# Side-chain swaps in a minibinder against human Hikeshi

Target, human protein Hikeshi (HIKESHI): MFGCLVAGRLVQTAAQQVAEDKFVFDLPDYESINHVVVFMLGTIPFPEGMGGSVYFSYPDSNGMPVWQLLGFVTNGKPSAIFKISGLKSGEGSQHPFGAMNIVRTPSVAQIGISVELLDSMAQQTPVGNAAVSSVDSFTQFTQKMLDNFYNFASSFAVSQAQMTPSPSEMFIPANVVLKWYENFQRRLAQNPLFW

Starting minibinder, 97 residues: SDRERLILLAKWAAILLRKALRLARRGNTEEAKELIEKAILYLRRIEKLATTPEEEEIVEQAIEAAQEALQLLEQGKPDEVEEILQEAIELLEELIQ

Modelled complex:
Amino acid sequence: MFGCLVAGRLVQTAAQQVAEDKFVFDLPDYESINHVVVFMLGTIPFPEGMGGSVYFSYPDSNGMPVWQLLGFVTNGKPSAIFKISGLKSGEGSQHPFGAMNIVRTPSVAQIGISVELLDSMAQQTPVGNAAVSSVDSFTQFTQKMLDNFYNFASSFAVSQAQMTPSPSEMFIPANVVLKWYENFQRRLAQNPLFW
Amino acid sequence: SDRERLILLAKWAAILLRKALRLARRGNTEEAKELIEKAILYLRRIEKLATTPEEEEIVEQAIEAAQEALQLLEQGKPDEVEEILQEAIELLEELIQ
Repeated sequence: MFGCLVAGRLVQTAAQQVAEDKFVFDLPDYESINHVVVFMLGTIPFPEGMGGSVYFSYPDSNGMPVWQLLGFVTNGKPSAIFKISGLKSGEGSQHPFGAMNIVRTPSVAQIGISVELLDSMAQQTPVGNAAVSSVDSFTQFTQKMLDNFYNFASSFAVSQAQMTPSPSEMFIPANVVLKWYENFQRRLAQNPLFW
Repeated sequence: SDRERLILLAKWAAILLRKALRLARRGNTEEAKELIEKAILYLRRIEKLATTPEEEEIVEQAIEAAQEALQLLEQGKPDEVEEILQEAIELLEELIQ
């Protein structure tokens, strides 16, 4: 249903379902995280008239969860970037998760997604400093993601001498990945919003 | 795959039925009926994707429960609506496994 991405980390696609309408991603070592991307995963969108309220939770000094409303994902905006770097000492928001998270460690935060009626979501106010950061911050996040993809894909490159002919396997020449990376990087530098 | 699509549809249907149950508890009968009707549309899509006799039986029972819940809402029987909707949600959870 949902995905969660942090720059320099593997994408999470297996949220913990804590209720029929509530989903959680764990964020270990959350103090090093500045931005989180939350997005719709799969081919079936929200039911008409529904969307997702997105929350960030971190443990306070007593290990108790503090929840903050970051914003929303909807069929009209199926992915969103949230800044969390300024939220790690903020006050909590009203939230629907209660004390459902059983195991808490001091270094693990959570992203919570609550599926809600759009009318209910319209009455909610996100924390003021969770909005998408400036264009420069987004460009830096995008660059880190591209570097991660390039390094990942390049680690699977094989020499021609190592390849085994197989009609069921497909191969991508390593230079195609490099060309894509360089072209995307150039386009991003010319217009950070071309995407 | 058809199995992944069936699971996603079942998850959305369960969410719709849970929200309808909460609305019915608060006396929001017309809103509850709208969500149950939407859930039935999802259940009929699941019916088309079901490939095993077990899956077919589960979705058929879920449709019957959702249709009965609509009738009970029209009759003003909220206690019986709650039990029937919960039954439908549990059937969907079996599909999801």

The target site combines a nonpolar patch (M1, M40, I44 to P47, M50 and V115) with the acidic loop residues E20 and D21. Binder helix 1 supplies most contacts, with W12 lying against the patch and R18, K19 and R22 facing the acids.

All structures and binding effects here are computed, not measured. Each variant modifies the baseline, the best design so far. Residues below are the binder's unless marked as the target's.

## R26Q and Y42I

R26 has no stable target contact, and Y42, on helix 2, grazes target I44, P45 and P47. Under this variant, the predicted interaction is essentially unaffected, and the baseline stands. I42 rests against target P47, but W12 loses a hydrogen bond to the target I44 backbone, possibly cancelling the gain.

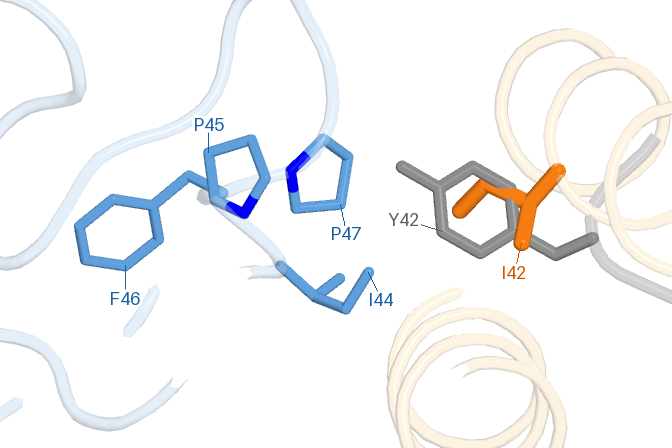
Y42I beside target I44 to P47, with the old side chain gray, the new one orange and target residues blue. Dashes in these pictures mark polar contacts in a single prediction; the text goes by what most predictions agree on, which may be fewer bonds.

## L16M and R26Q

L16 lies against target P47 and M50, while R26 is outside the interface. As a result of these swaps, predicted affinity increases, and both enter the baseline. M16 touches only target P47 and Q26 remains free, so the contacts do not explain the gain.

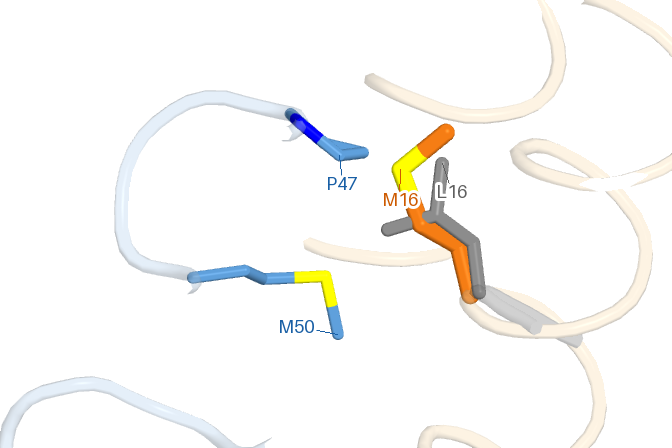
L16M beside target P47 and M50.

## K19M, Q26R and K38Y

K19 forms a salt bridge with target D21, touches target M50 and hydrogen-bonds to the target V115 backbone. K38, on helix 2, bonds to the target E48 backbone, and Q26 has no partner. Against the baseline, predicted binding is judged far worse, and the swaps are dropped. No reliable pose emerges, so the loss of the lysines' polar bonds is only a possible cause.

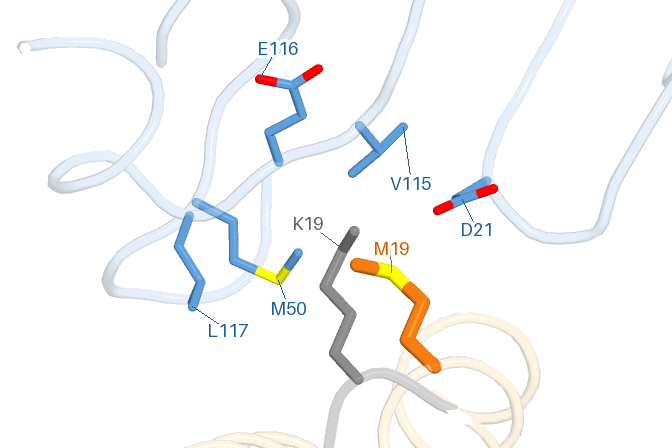
K19M with target D21, M50 and V115 to L117.

## M16L and K19M

M16 touches target P47, and K19 engages target D21, M50 and V115. With both swapped, modelled binding goes down, and neither swap is kept. L16 still meets target P47, whereas M19 touches only target L117. Methionine cannot replace lysine's salt bridge or hydrogen bond, which probably contributes.

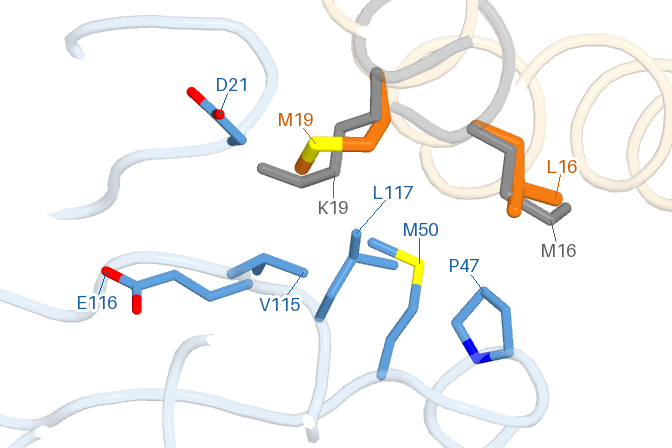
K19M and M16L with target D21, P47, M50 and V115 to L117.

## R22L

R22 pairs with target D21 but also sits near the positive target K22. With R22L engineered in, the target is expected to find the binder a tighter partner, and the swap joins the baseline. L22 makes no lasting contact, while K19 gains a salt bridge to target E116. That bridge and relief from repulsion plausibly outweigh the lost pairing.

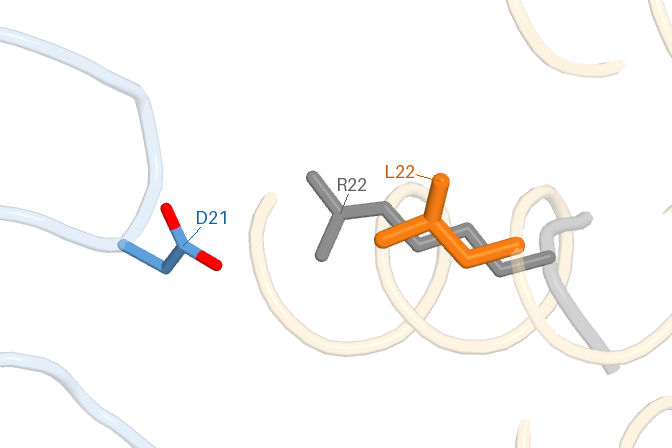
R22L beside target D21.

## E31R

E31, on helix 2, has no regular target partner. When E31R is introduced, predicted binding is left essentially unchanged, and the baseline stays. R31 forms a salt bridge with target D119, but L8 loses target M1. A peripheral charge pair may add little because water competes for both partners.

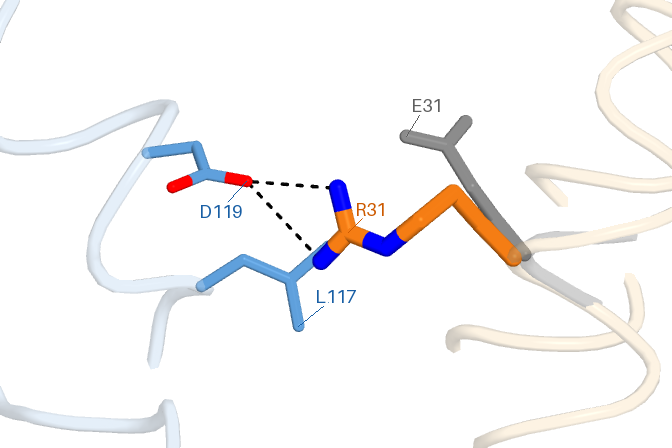
E31R with target L117 and D119.

## M16L, L22R and Q26L

M16 rests on target P47, while L22 and Q26 stay clear of the target. Under this variant, the computed interaction is strongly disfavoured, and the swaps are discarded. L16 keeps target P47, both it and I15 reach target M50, and R22 and L26 find no partner. Undoing R22L may contribute, but the contacts do not explain so large a loss.

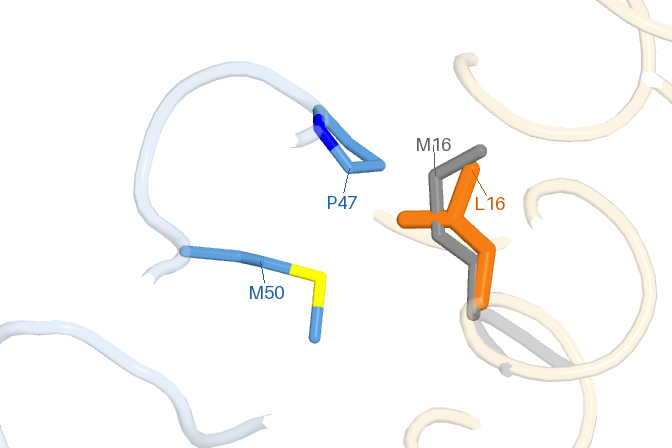
M16L beside target P47 and M50.

## M16L, L22R and L23Y

M16 touches target P47, L22 is free, and L23 brushes target L117. As a result of these swaps, predicted affinity decreases sharply, and none is retained. L16 and Y23 keep similar contacts, while R22 pairs with target E20 and D21 near target K22. K19 loses target E116 and L35 loses target L117, losses that may compound the renewed repulsion.

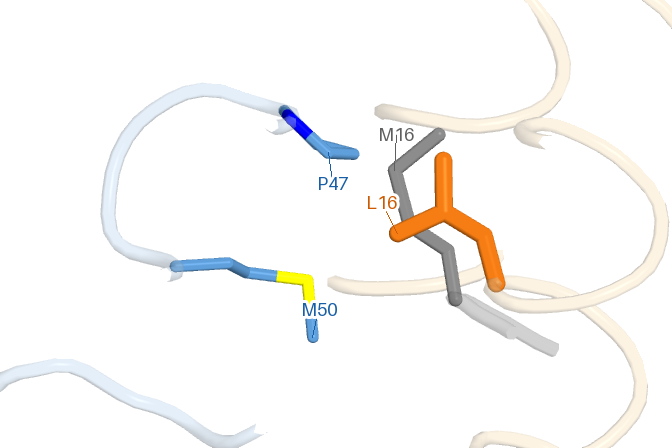
M16L with target P47 and M50.

## R45L

R45, on helix 2, only skims target I44. Compared with the baseline, predicted binding is judged equivalent, and the swap is not adopted. L45 has no stable contact, L23 gains target L117, and L8 loses target M1. Position 45 appears to matter little.

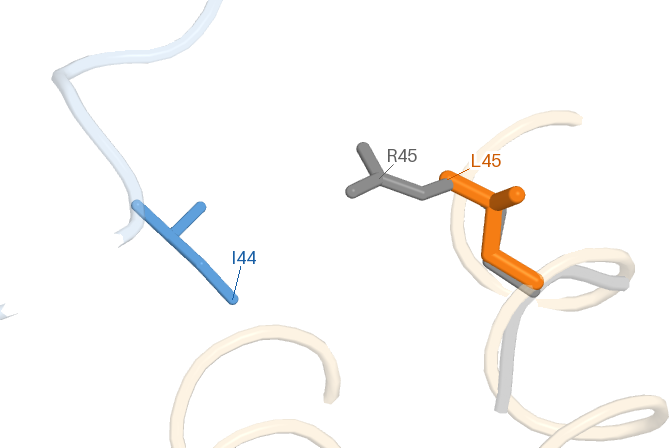
R45L beside target I44.

## L9A, M16L and L22R

L9 lies against target I44 and M16 against target P47, while L22 is free. With these swaps made, modelled binding goes down steeply, and the baseline stands. A9 scarcely reaches target I44, and L16 keeps target P47. R22 pairs with target E20 and D21 as R18 loses its salt bridge. W12 and I15 lose target M40 and V115, respectively. Thinner packing and competition between the arginines may both contribute.

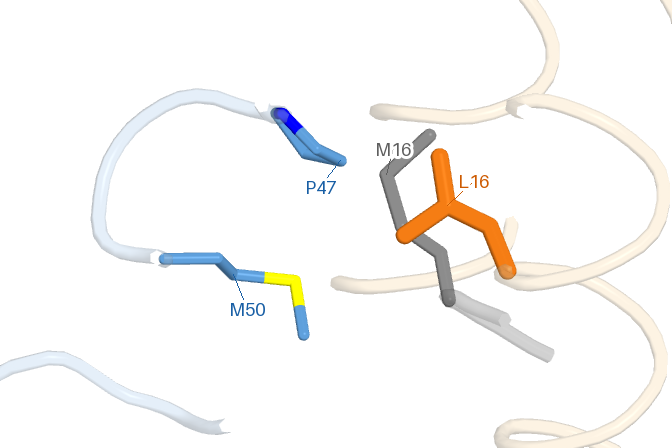
M16L near target P47 and M50.

## L8I and E93K

L8 contacts target M1 and I44, and E93, on helix 4, sits near the like-charged target E20. With both swaps built in, the binder is predicted to be a tighter partner and becomes the baseline. I8 keeps the same partners, K93 forms a salt bridge with target E20, and K11 gains a hydrogen bond to target Q17. Turning repulsion into attraction is a plausible reason, although neither swap is tested alone.

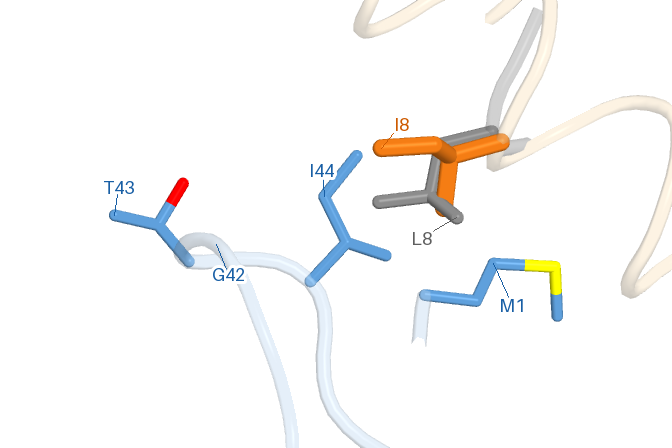
L8I with target M1 and G42 to I44.

## M16L, Q26R and E34Y

M16 touches target P47, while Q26 and the helix 2 residue E34 lack partners. When these swaps are introduced, computed binding is about the same, and they are set aside. L16 contacts target P47 and M50, R26 stays free, and Y34 grazes target E48, with which K38 trades a backbone bond for a salt bridge. Leucine therefore seems acceptable at position 16, at least in this setting.

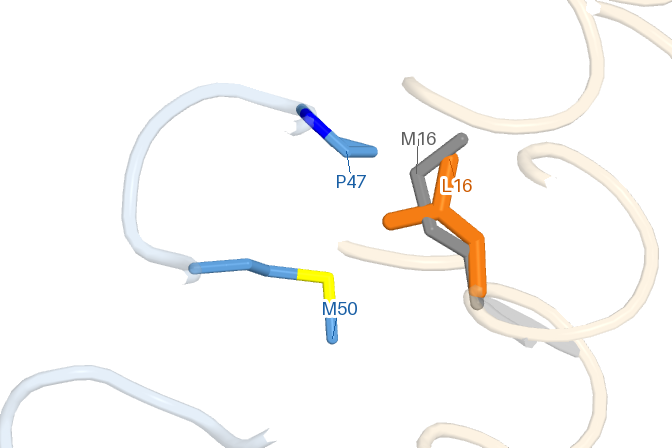
M16L alongside target P47 and M50.

## I8A, L9F and I15Y

I8 touches target M1 and I44, L9 touches target I44, and I15 lies against target E20, D21 and V115. Under this variant, the predicted interaction is heavily disfavoured, and the baseline remains. The binder cannot be placed with confidence. Alanine may remove packing and the aromatic rings may crowd the interface, but these effects cannot be separated.

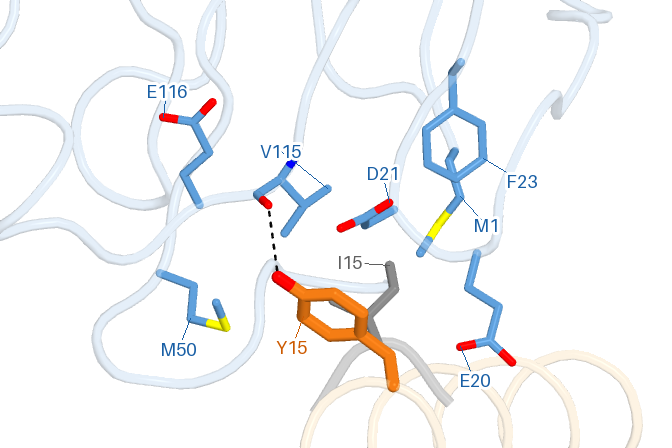
I15Y among target M1, E20, D21, F23, M50, V115 and E116.

## E31R and I96Y

Neither E31 nor I96, on helix 4, contacts the target consistently. As a result of the pair, predicted affinity increases slightly, and both are carried forward. R31 bridges to target D119 and Y96 brushes target Q17 and E20, although E90 now lies near target E20 and K38 loses its backbone bond. E31R alone is neutral on an earlier baseline, so the small gain may depend on Y96 or on context.

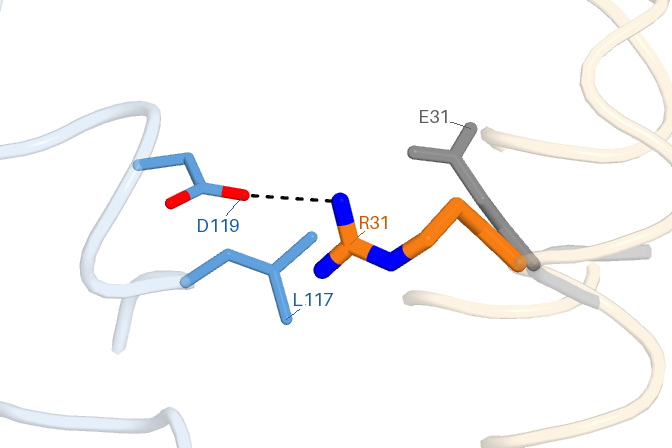
E31R beside target L117 and D119.

## R5Y, K11N and M16V

In this baseline, R5 touches target I44, K11 engages target M1 and Q17, and M16 meets target P47 and M50. The variant's predicted binding is judged worse, and it is dropped. The new residues keep those partners, and N11 adds a hydrogen bond to the target E20 backbone. However, I8, L35 and I89 lose target M1, L117 and E20, respectively, which may outweigh the contacts gained.

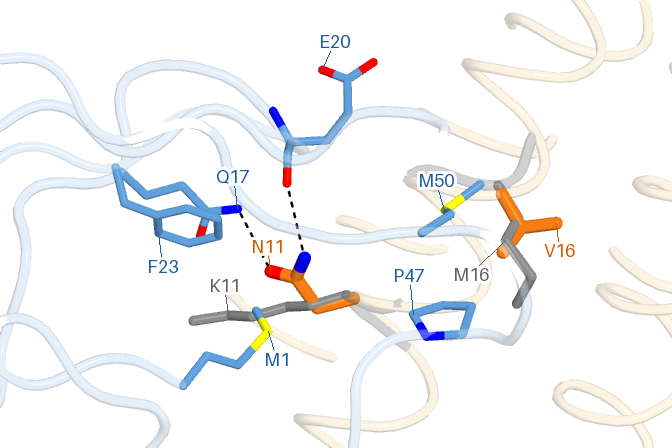
K11N and M16V with target M1, Q17, E20, F23, P47 and M50.

## R18N, L23E and Y96R

R18 forms a salt bridge with target E20, L23 rests on target L117, and Y96 skims target Q17 and E20. With these swaps made, expected binding goes down, and none is kept. N18 merely touches target E20 as R96 takes over the bridge. E23 hardly reaches target L117, and L35 loses it. Placing a charge beside that leucine may hurt, as may the loss of I8 packing on target M1 and of K11 bonding to target Q17.

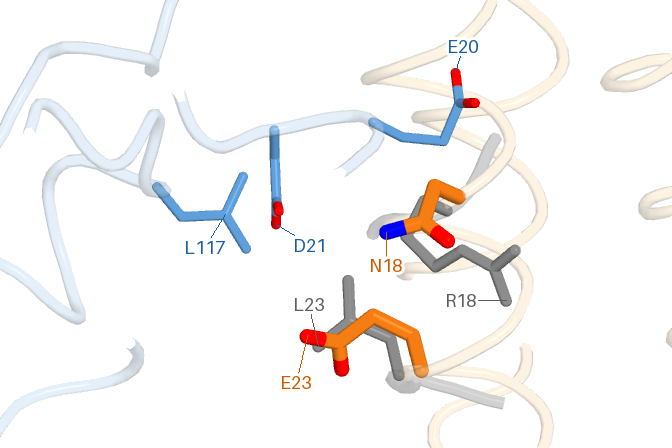
R18N and L23E with target E20, D21 and L117.

## Final design and target preferences

Best design overall: SDRERLIILAKWAAIMLRKALLLARQGNTERAKELIEKAILYLRRIEKLATTPEEEEIVEQAIEAAQEALQLLEQGKPDEVEEILQEAIELLKELYQ

It carries L8I, L16M, R22L, R26Q, E31R, E93K and I96Y. Its interface is modelled with confidence, and its predicted binding is far better than the starting design's.

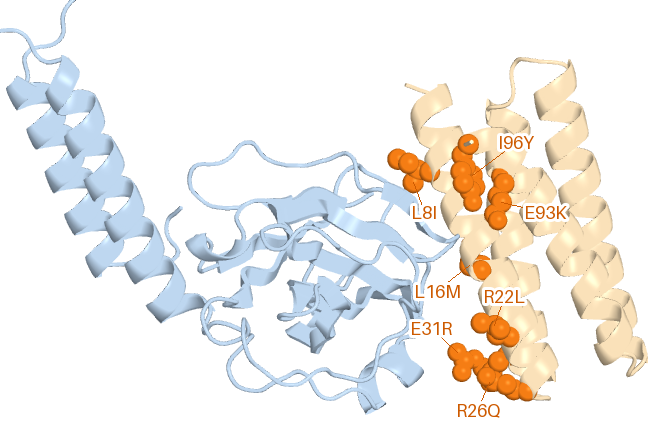
The final complex, with the target pale blue, the binder pale orange and side chains that differ from the start as orange spheres.

The predictions favour a nonpolar helix 1 face against the target's patch: aliphatic residues at 8, 9 and 15, methionine (or in some settings leucine) at 16, and W12, which makes extensive contacts but is never swapped. Leucines at 23 and 35 cover target L117.

Around this core, they favour positive side chains that meet the target's acids: K19 for target D21 and E116, R18 and K93 for target E20, and, with less evidence of benefit, R31 for target D119. Position 22 is the exception, where leucine outperforms arginine, perhaps because target K22 is close.

The changes to avoid are restoring R22 and, on the evidence of combined swaps only, removing the charge at 11, 18 or 19, placing an acid at 23 or 93, or greatly changing side-chain size at 8, 9 and 15.